# Side-chain replacements in a minibinder against ribosomal protein L7ae

The target is the 50S ribosomal protein L7ae from unclassified Eubacteriales, a member of an RNA-binding family. The binder is a helical protein of 66 residues.

Target sequence: MLENKIYSMLSLCQRAGKLCSGSFTCEKAIKNGKCKVLIIAEDVTGNTKPDFENMCKYYKVPMYTFSSKEKLGKYIGKSERAVVGIMDNNFATKIEGMLKQV

Starting binder: PTLDELAELLDDDSPESRRRAWRMGKRLFGLDDSPADEEATLARIYSLVRDRYEEGGEEAFEALAR

Predicted starting complex, target first:
């Protein structure tokens, strides 16, 4: 229900060219000030989550845990994705508002 | 195979893409690490790719962000 609205917005954000995905690309986007909101999958293991938590804290990027690697990839037309980043303020405001209600 | 292609594989968390990144990264950077250390080799490959893009600046990032 609300999750489906979030997936639809992520799909739209990707089609608009305003979404980045994957650990490598999202790290770069955060450090360059292009990532406005970061989403990390619930099923991420190892050091990925603490590394992104520290990075987002340092660069002042809001971070949310949501979904799974499989679903994040699926709804943006990619394989498994541990993280996705919203690179547009309008998309970020709308998606963050929904994430806070989950 | 290019640096951009390897970076895209490193963004993919599937086992298949991780194995491809391992093989491509060893070839690209001339690494002779043991196959039994796949995770350590992937971490090294990740760092080498990151270092190359930090040297390349914003132009390299825009190619990846698509």

The site on the target comprises strand residue S21, G22, a helical stretch (S23, F24, T25, E27, K28, K31 and N32), K34, K69 and the loop from S79 to A82. All structures and effects on binding described here come from computation, not laboratory measurement.

## Trial 1: A7->V/Y46->F

If tested, A7->V/Y46->F should come out ahead of the starting design. V7, in the binder's first helix, lies against target F24 as alanine did, but offers more nonpolar surface. F46, in the third helix, keeps the packing on target S23 and F24 while losing tyrosine's hydrogen bonds to the S23 backbone and E27. A more hydrophobic setting for F24 may outweigh that loss. Both replacements are carried forward.

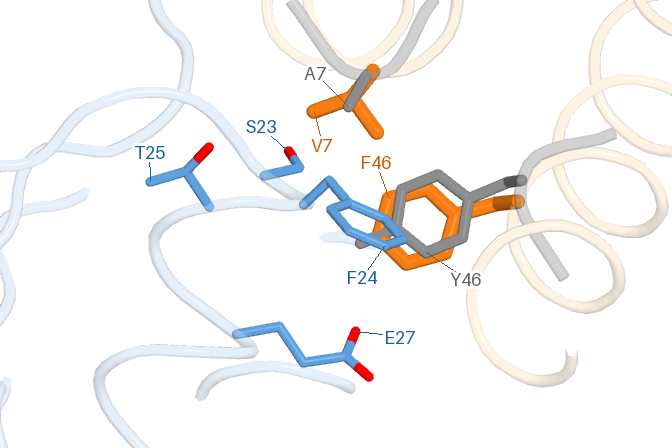
Y46->F and A7->V near target S23, F24, T25 and E27, with old side chains gray, new ones orange and target residues blue. Dashes in these pictures mark polar contacts in a single prediction; only those that persist from model to model count as bonds in the text.

## Trial 2: D11->E/E54->D

Assessed for target binding, D11->E/E54->D is predicted to be far weaker than the best design so far, and cannot be placed reliably. Binder D11, in the first helix, hydrogen-bonds to the backbone of target S23, F24 and T25, as aspartate often does at the start of a helix. Glutamate may be too long for this arrangement. Binder E54 only grazed target K31, making it the less likely cause.

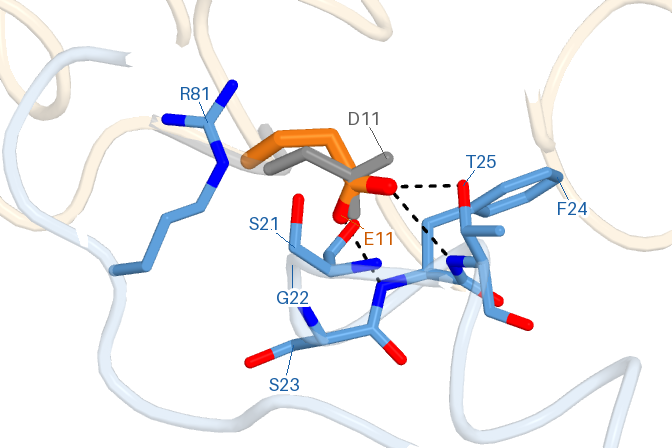
D11->E beside target S21 to T25 and R81.

## Trial 3: E8->D/D13->E/Y53->I

As for E8->D/D13->E/Y53->I, the binder ends up with weaker predicted binding. In the loop after its first helix, E13 retains aspartate's salt bridge to target K69 and backbone hydrogen bond to E80, and also reaches R81 and A82. I53, in the third helix, still touches target F24, and position 8 makes no steady contact. Binder S14 loses touch with target E80, but the contacts do not clearly explain the decline.

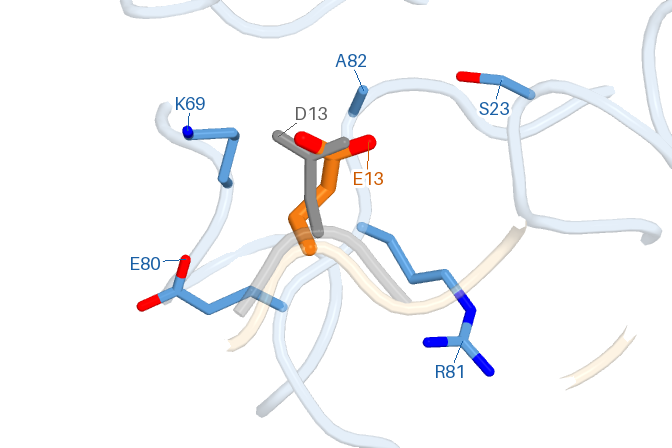
D13->E with target S23, K69, E80, R81 and A82.

## Trial 4: D13->S/Y53->N

The D13->S/Y53->N variant probably binds less strongly, according to the prediction. Binder S13 hydrogen-bonds to target E80 but gives up the packing and salt bridge with K69. N53 still meets target F24, with a small polar group in place of a ring. Either change could contribute.

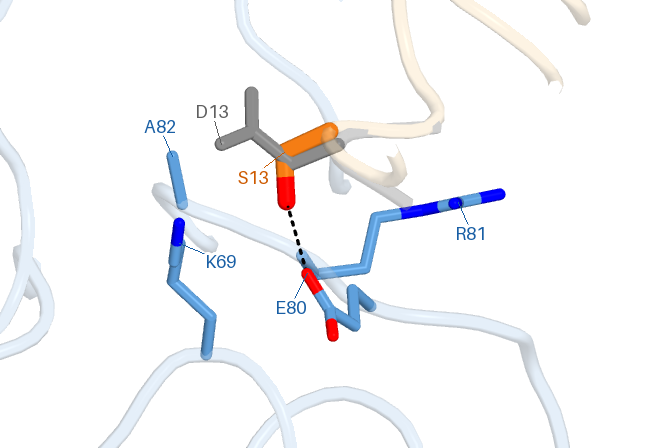
D13->S with target K69, E80, R81 and A82.

## Trial 5: D13->L/E39->G/V49->L

D13->L/E39->G/V49->L should fall far behind the best design so far in predicted binding. No dependable pose emerges, so its contacts are unknown. Leucine cannot pair with target K69 as D13 did, L49 enlarges a side chain that rested on target F24, and G39, though replacing a residue without steady contact, may loosen the binder's third helix.

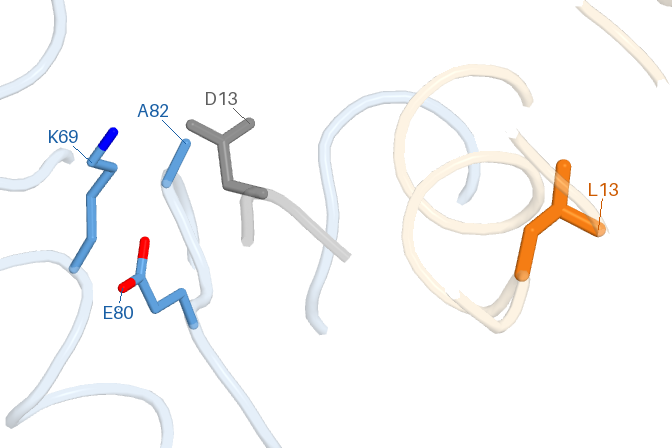
D13->L, laid onto the earlier design's pose, near target K69, E80 and A82.

## Trial 6: E8->Q/F46->A/R50->S

E8->Q/F46->A/R50->S is predicted to bind about as strongly as the best design so far, in a shifted pose. Binder A46 hardly reaches target F24. S50 gives up arginine's salt bridge to target E27, but also its unfavorable proximity to K31, and instead touches F24 and hydrogen-bonds to K28. Binder L10 comes onto F24 as Y53 leaves it, while Q8 makes no steady contact. The rearrangement may offset the lost ring. These replacements are not retained.

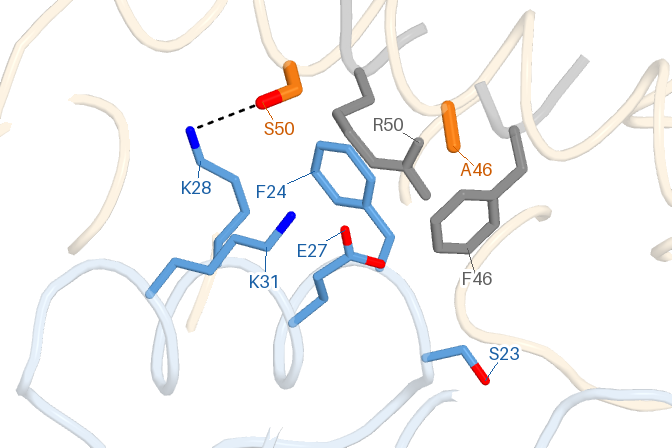
R50->S and F46->A with target S23, F24, E27, K28 and K31.

## Trial 7: D13->N/F46->M

With D13->N/F46->M, predicted binding ends up far worse. Binder N13 gains a hydrogen bond to the backbone of target A82 but, being neutral, loses the K69 salt bridge. M46 still meets target S23 and F24, though a flexible chain may fit there less well than a flat ring. The contacts change little for so large a drop.

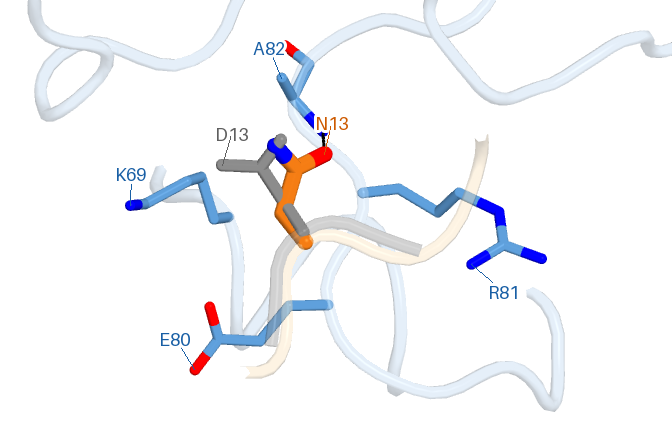
D13->N with target K69, E80, R81 and A82.

## Trial 8: E8->L/D13->N/F46->G

The E8->L/D13->N/F46->G variant is expected to bind far less strongly, and its position on the target is uncertain. G46 removes the ring that lay on target S23 and F24 and may weaken the binder's helix. N13 again removes the charge facing target K69, whereas position 8 had no steady contact to lose.

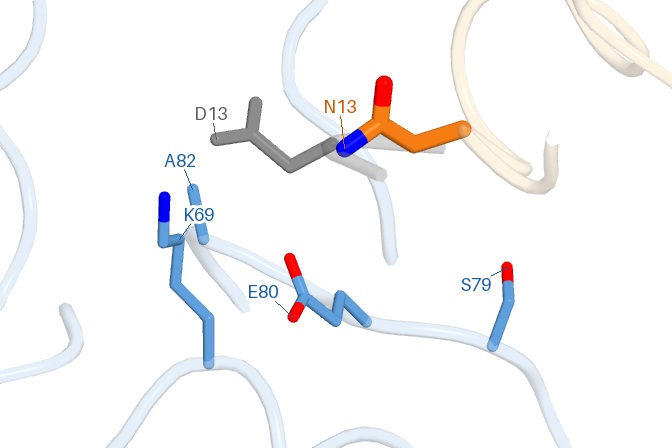
D13->N near target K69, S79, E80 and A82.

## Trial 9: D4->R/D13->E/S17->A

If tested, D4->R/D13->E/S17->A should come out ahead of the best design so far. Binder E13 spreads across target K69, E80, R81 and A82 and keeps the backbone hydrogen bond to E80, although the K69 salt bridge is absent. Binder E54 forms a salt bridge with target K31. R4 and A17 make no steady contact, but alanine may stabilize the second helix. Since E13 also appears in trial 3, the accompanying replacements evidently matter. All three are carried forward.

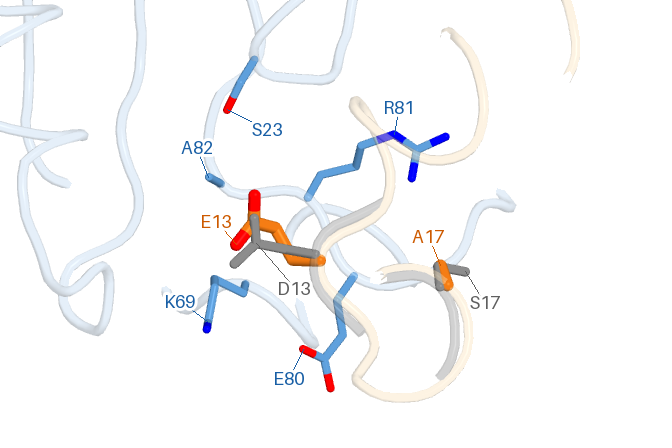
D13->E and S17->A, with target S23, K69, E80, R81 and A82.

## Trial 10: F46->T/V49->I

For F46->T/V49->I, computed binding to the target is far weaker. Binder T46 loses the packing on target S23 and only brushes F24, while I49 touches F24 as valine did. Loss of the large nonpolar side chain at 46 is the more apparent explanation, although neither replacement is tried alone.

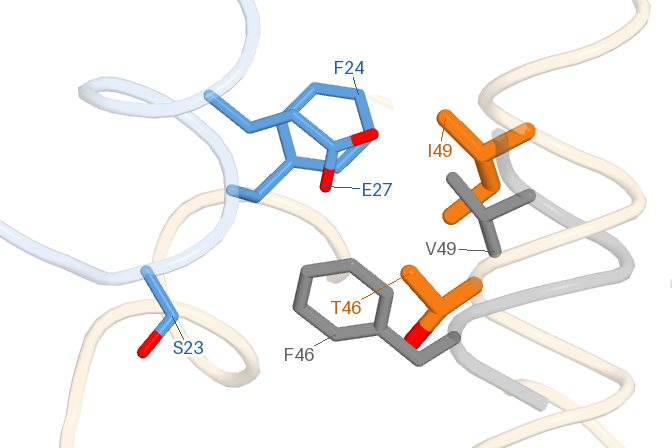
F46->T and V49->I with target S23, F24 and E27.

## Trial 11: D11->N/V49->K

As for D11->N/V49->K, the binder ends up far worse in the prediction, with no credible placement. Asparagine matches aspartate in size but lacks the charge that suits the backbone amides of target S23 to T25. K49 puts a positive charge where valine packed against target F24. Both are plausible liabilities.

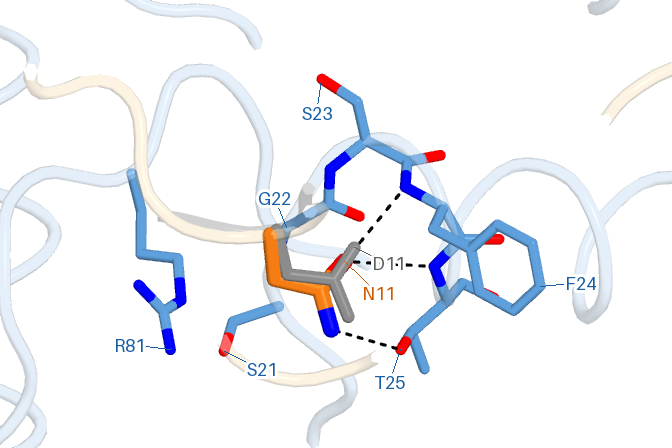
D11->N beside target S21 to T25 and R81.

## Trial 12: D11->Q/D12->Y/E13->N

D11->Q/D12->Y/E13->N probably binds far less strongly, and the prediction does not settle on a pose. Three consecutive binder carboxylates disappear: D11 at the start of the target helix, D12, which hydrogen-bonded to target S79, and E13, which lay along K69 and E80 to A82. Their individual effects cannot be separated.

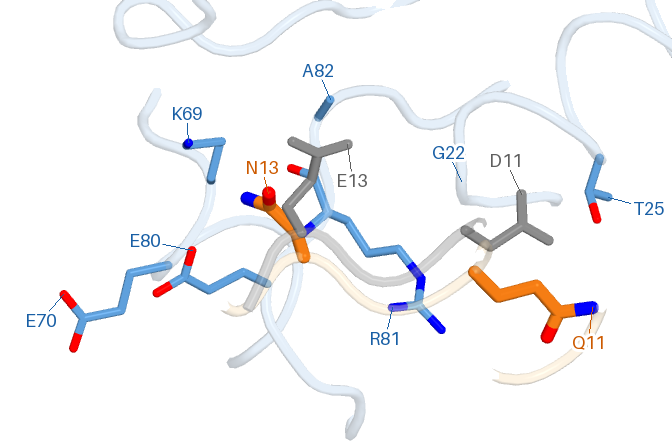
D11->Q and E13->N, laid onto the earlier design's pose, near target G22, T25, K69, E70 and E80 to A82.

## Trial 13: D11->Q/E13->R/Y53->F

D11->Q/E13->R/Y53->F is expected to finish far behind the best design so far, again without a reliable pose. Q11 is both longer than aspartate and neutral, R13 brings positive charge toward target K69 and R81, and F53 lacks the hydroxyl that hydrogen-bonded to target K28. The shared feature of trials 2 and 11 to 13 is the loss of binder D11.

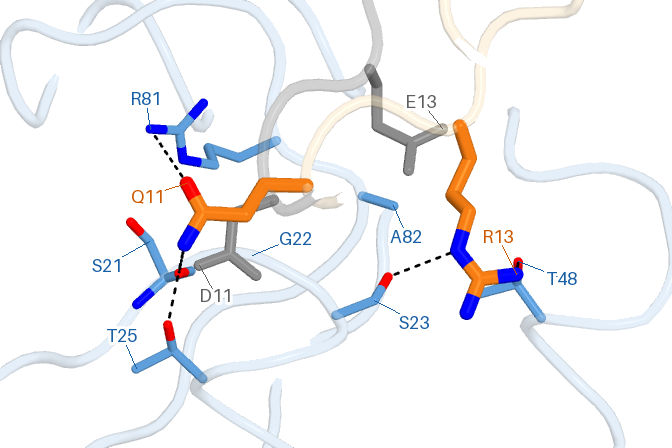
D11->Q and E13->R near target S21, G22, S23, T25, T48, R81 and A82.

## Trial 14: D12->N/F46->A

The D12->N/F46->A variant is predicted to bind the target far less strongly. Binder N12 preserves the hydrogen bond to target S79, but A46 scarcely touches F24, and a new contact from binder L10 to F24 is apparently insufficient compensation. A46 is tolerated in trial 6, alongside S50 and a shifted pose, so its cost may depend on context. The charge lost at position 12 may also matter.

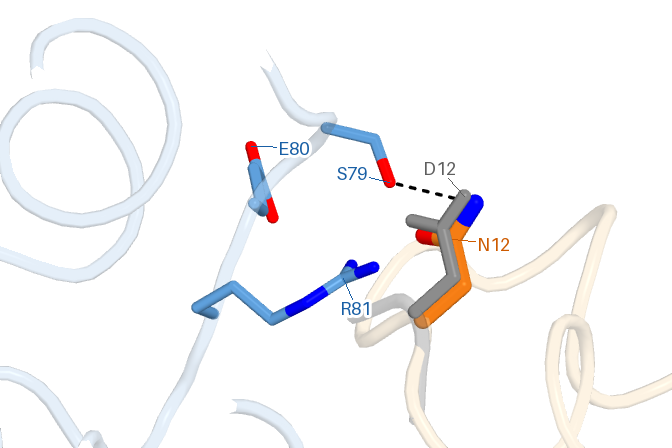
D12->N with target S79, E80 and R81.

## Trial 15: V49->M/G56->L

With V49->M/G56->L, the binder ends up with better predicted binding. M49 keeps valine's contact with target F24, using a longer, flexible side chain that may conform better to the ring. L56 makes no steady contact, but leucine favors a helix more than glycine does. Binder L10 now packs on F24, and binder Y53 and E58 hydrogen-bond to target N32. Both replacements are carried forward, and either could account for the gain.

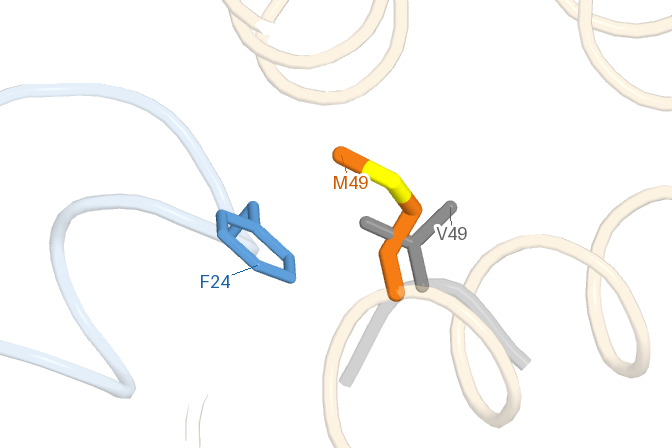
V49->M against target F24.

## Trial 16: A36->S/R52->A

A36->S/R52->A probably binds far less strongly, by the computed result. Neither binder position, 36 in a loop or 52 in the third helix, steadily touches the target before or after. The contacts offer no explanation, though an effect on the binder's own fold is possible.

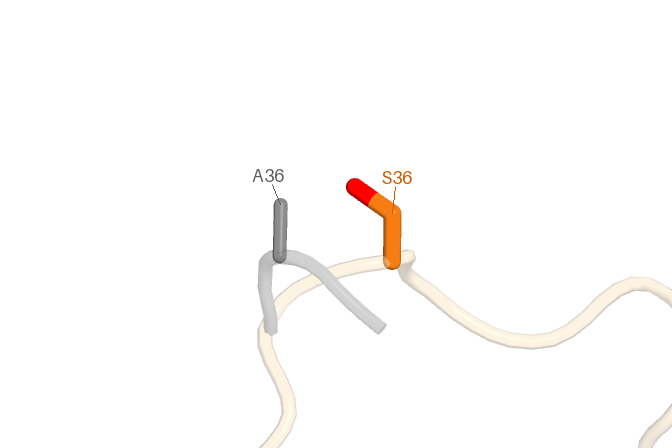
A36->S, with the old binder laid onto the new pose and no target residue close enough to draw.

## Trial 17: M49->V/F61->N

If tested, M49->V/F61->N should come out behind the best design so far. Binder V49 still touches target F24, but N61, in the fourth helix, trades phenylalanine's packing on F24 for a hydrogen bond to K28. Binder Y53 returns to F24 as L10 leaves it, and the hydrogen bonds from Y53 and E58 to target N32 disappear. This suggests that the polar contact does not make up for thinner nonpolar packing.

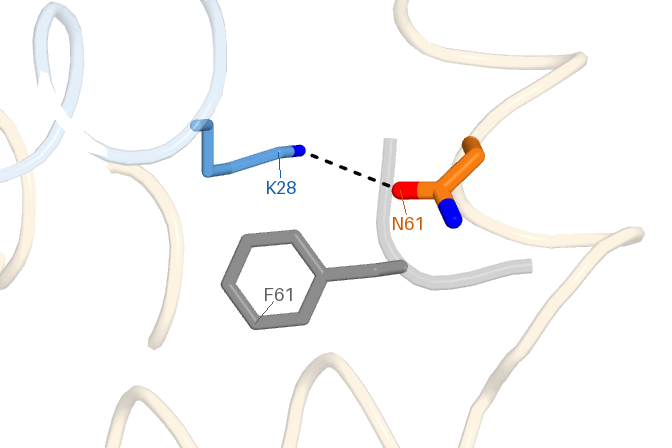
F61->N near target K28, with the old binder laid onto the new pose.

## Trial 18: M49->F/Y53->A

Predicted target binding for M49->F/Y53->A is far weaker than for the best design so far. Binder F49 remains on target F24, but A53 loses tyrosine's packing on K28 and hydrogen bond to N32. Binder F61 gains contact with K28, and E62 pairs with target K34. Losing the tyrosine is a plausible cause, though the rigid ring at 49 may also fit poorly.

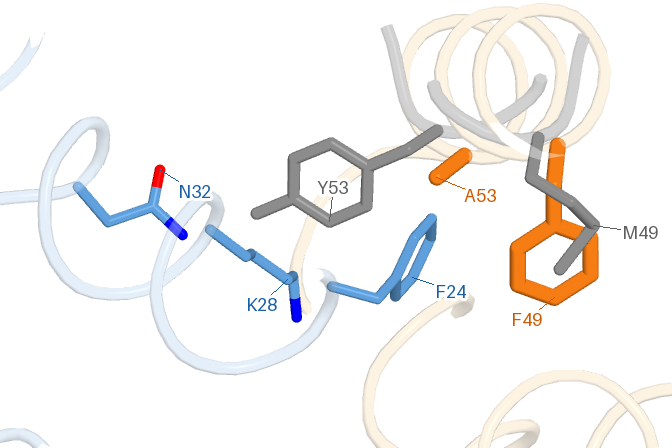
Y53->A and M49->F with target F24, K28 and N32.

## The resulting design

The best design overall comes from trial 15 and carries D4->R/A7->V/D13->E/S17->A/Y46->F/V49->M/G56->L. It is predicted to bind far better than the starting design, with a confidently modelled interface.

Final binder: PTLRELVELLDDESPEARRRAWRMGKRLFGLDDSPADEEATLARIFSLMRDRYEELGEEAFEALAR

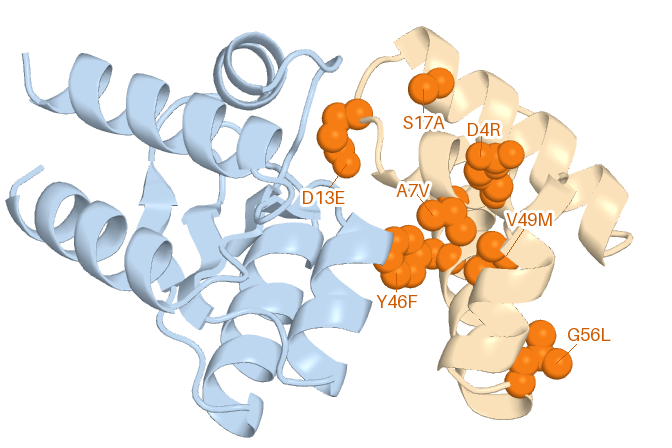
The final complex, with the target pale blue, the binder pale orange and side chains that differ from the start as orange spheres.

## What this target wants from a binder

The predictions favor a nonpolar cradle for target F24, formed here by binder V7, L10, F46, M49 and F61. Phenylalanine suits position 46, where small residues fare badly except in one shifted pose. Methionine is the best-supported choice at 49, while variants with a charge or ring there are predicted to bind far worse.

They also favor aspartate at binder position 11, facing the backbone of target S23 to T25. Every variant with glutamate, asparagine or glutamine there loses its reliable pose. Beside it, D12 serves target S79, and an acidic residue at 13 suits the surface formed by K69 and E80 to A82.

Along the target helix, the favored design places Y53 against K28 and N32, and pairs binder R50 with target E27, E54 with K31, E58 with K34 and E62 with K28, although R50 can be lost when the pose shifts. The predictions argue against removing the acidic residues at 11 to 13, shrinking Y53, thinning the packing around F24, or assuming that residues away from the interface are free to change. Because every trial combines replacements, these single-position preferences remain inferences.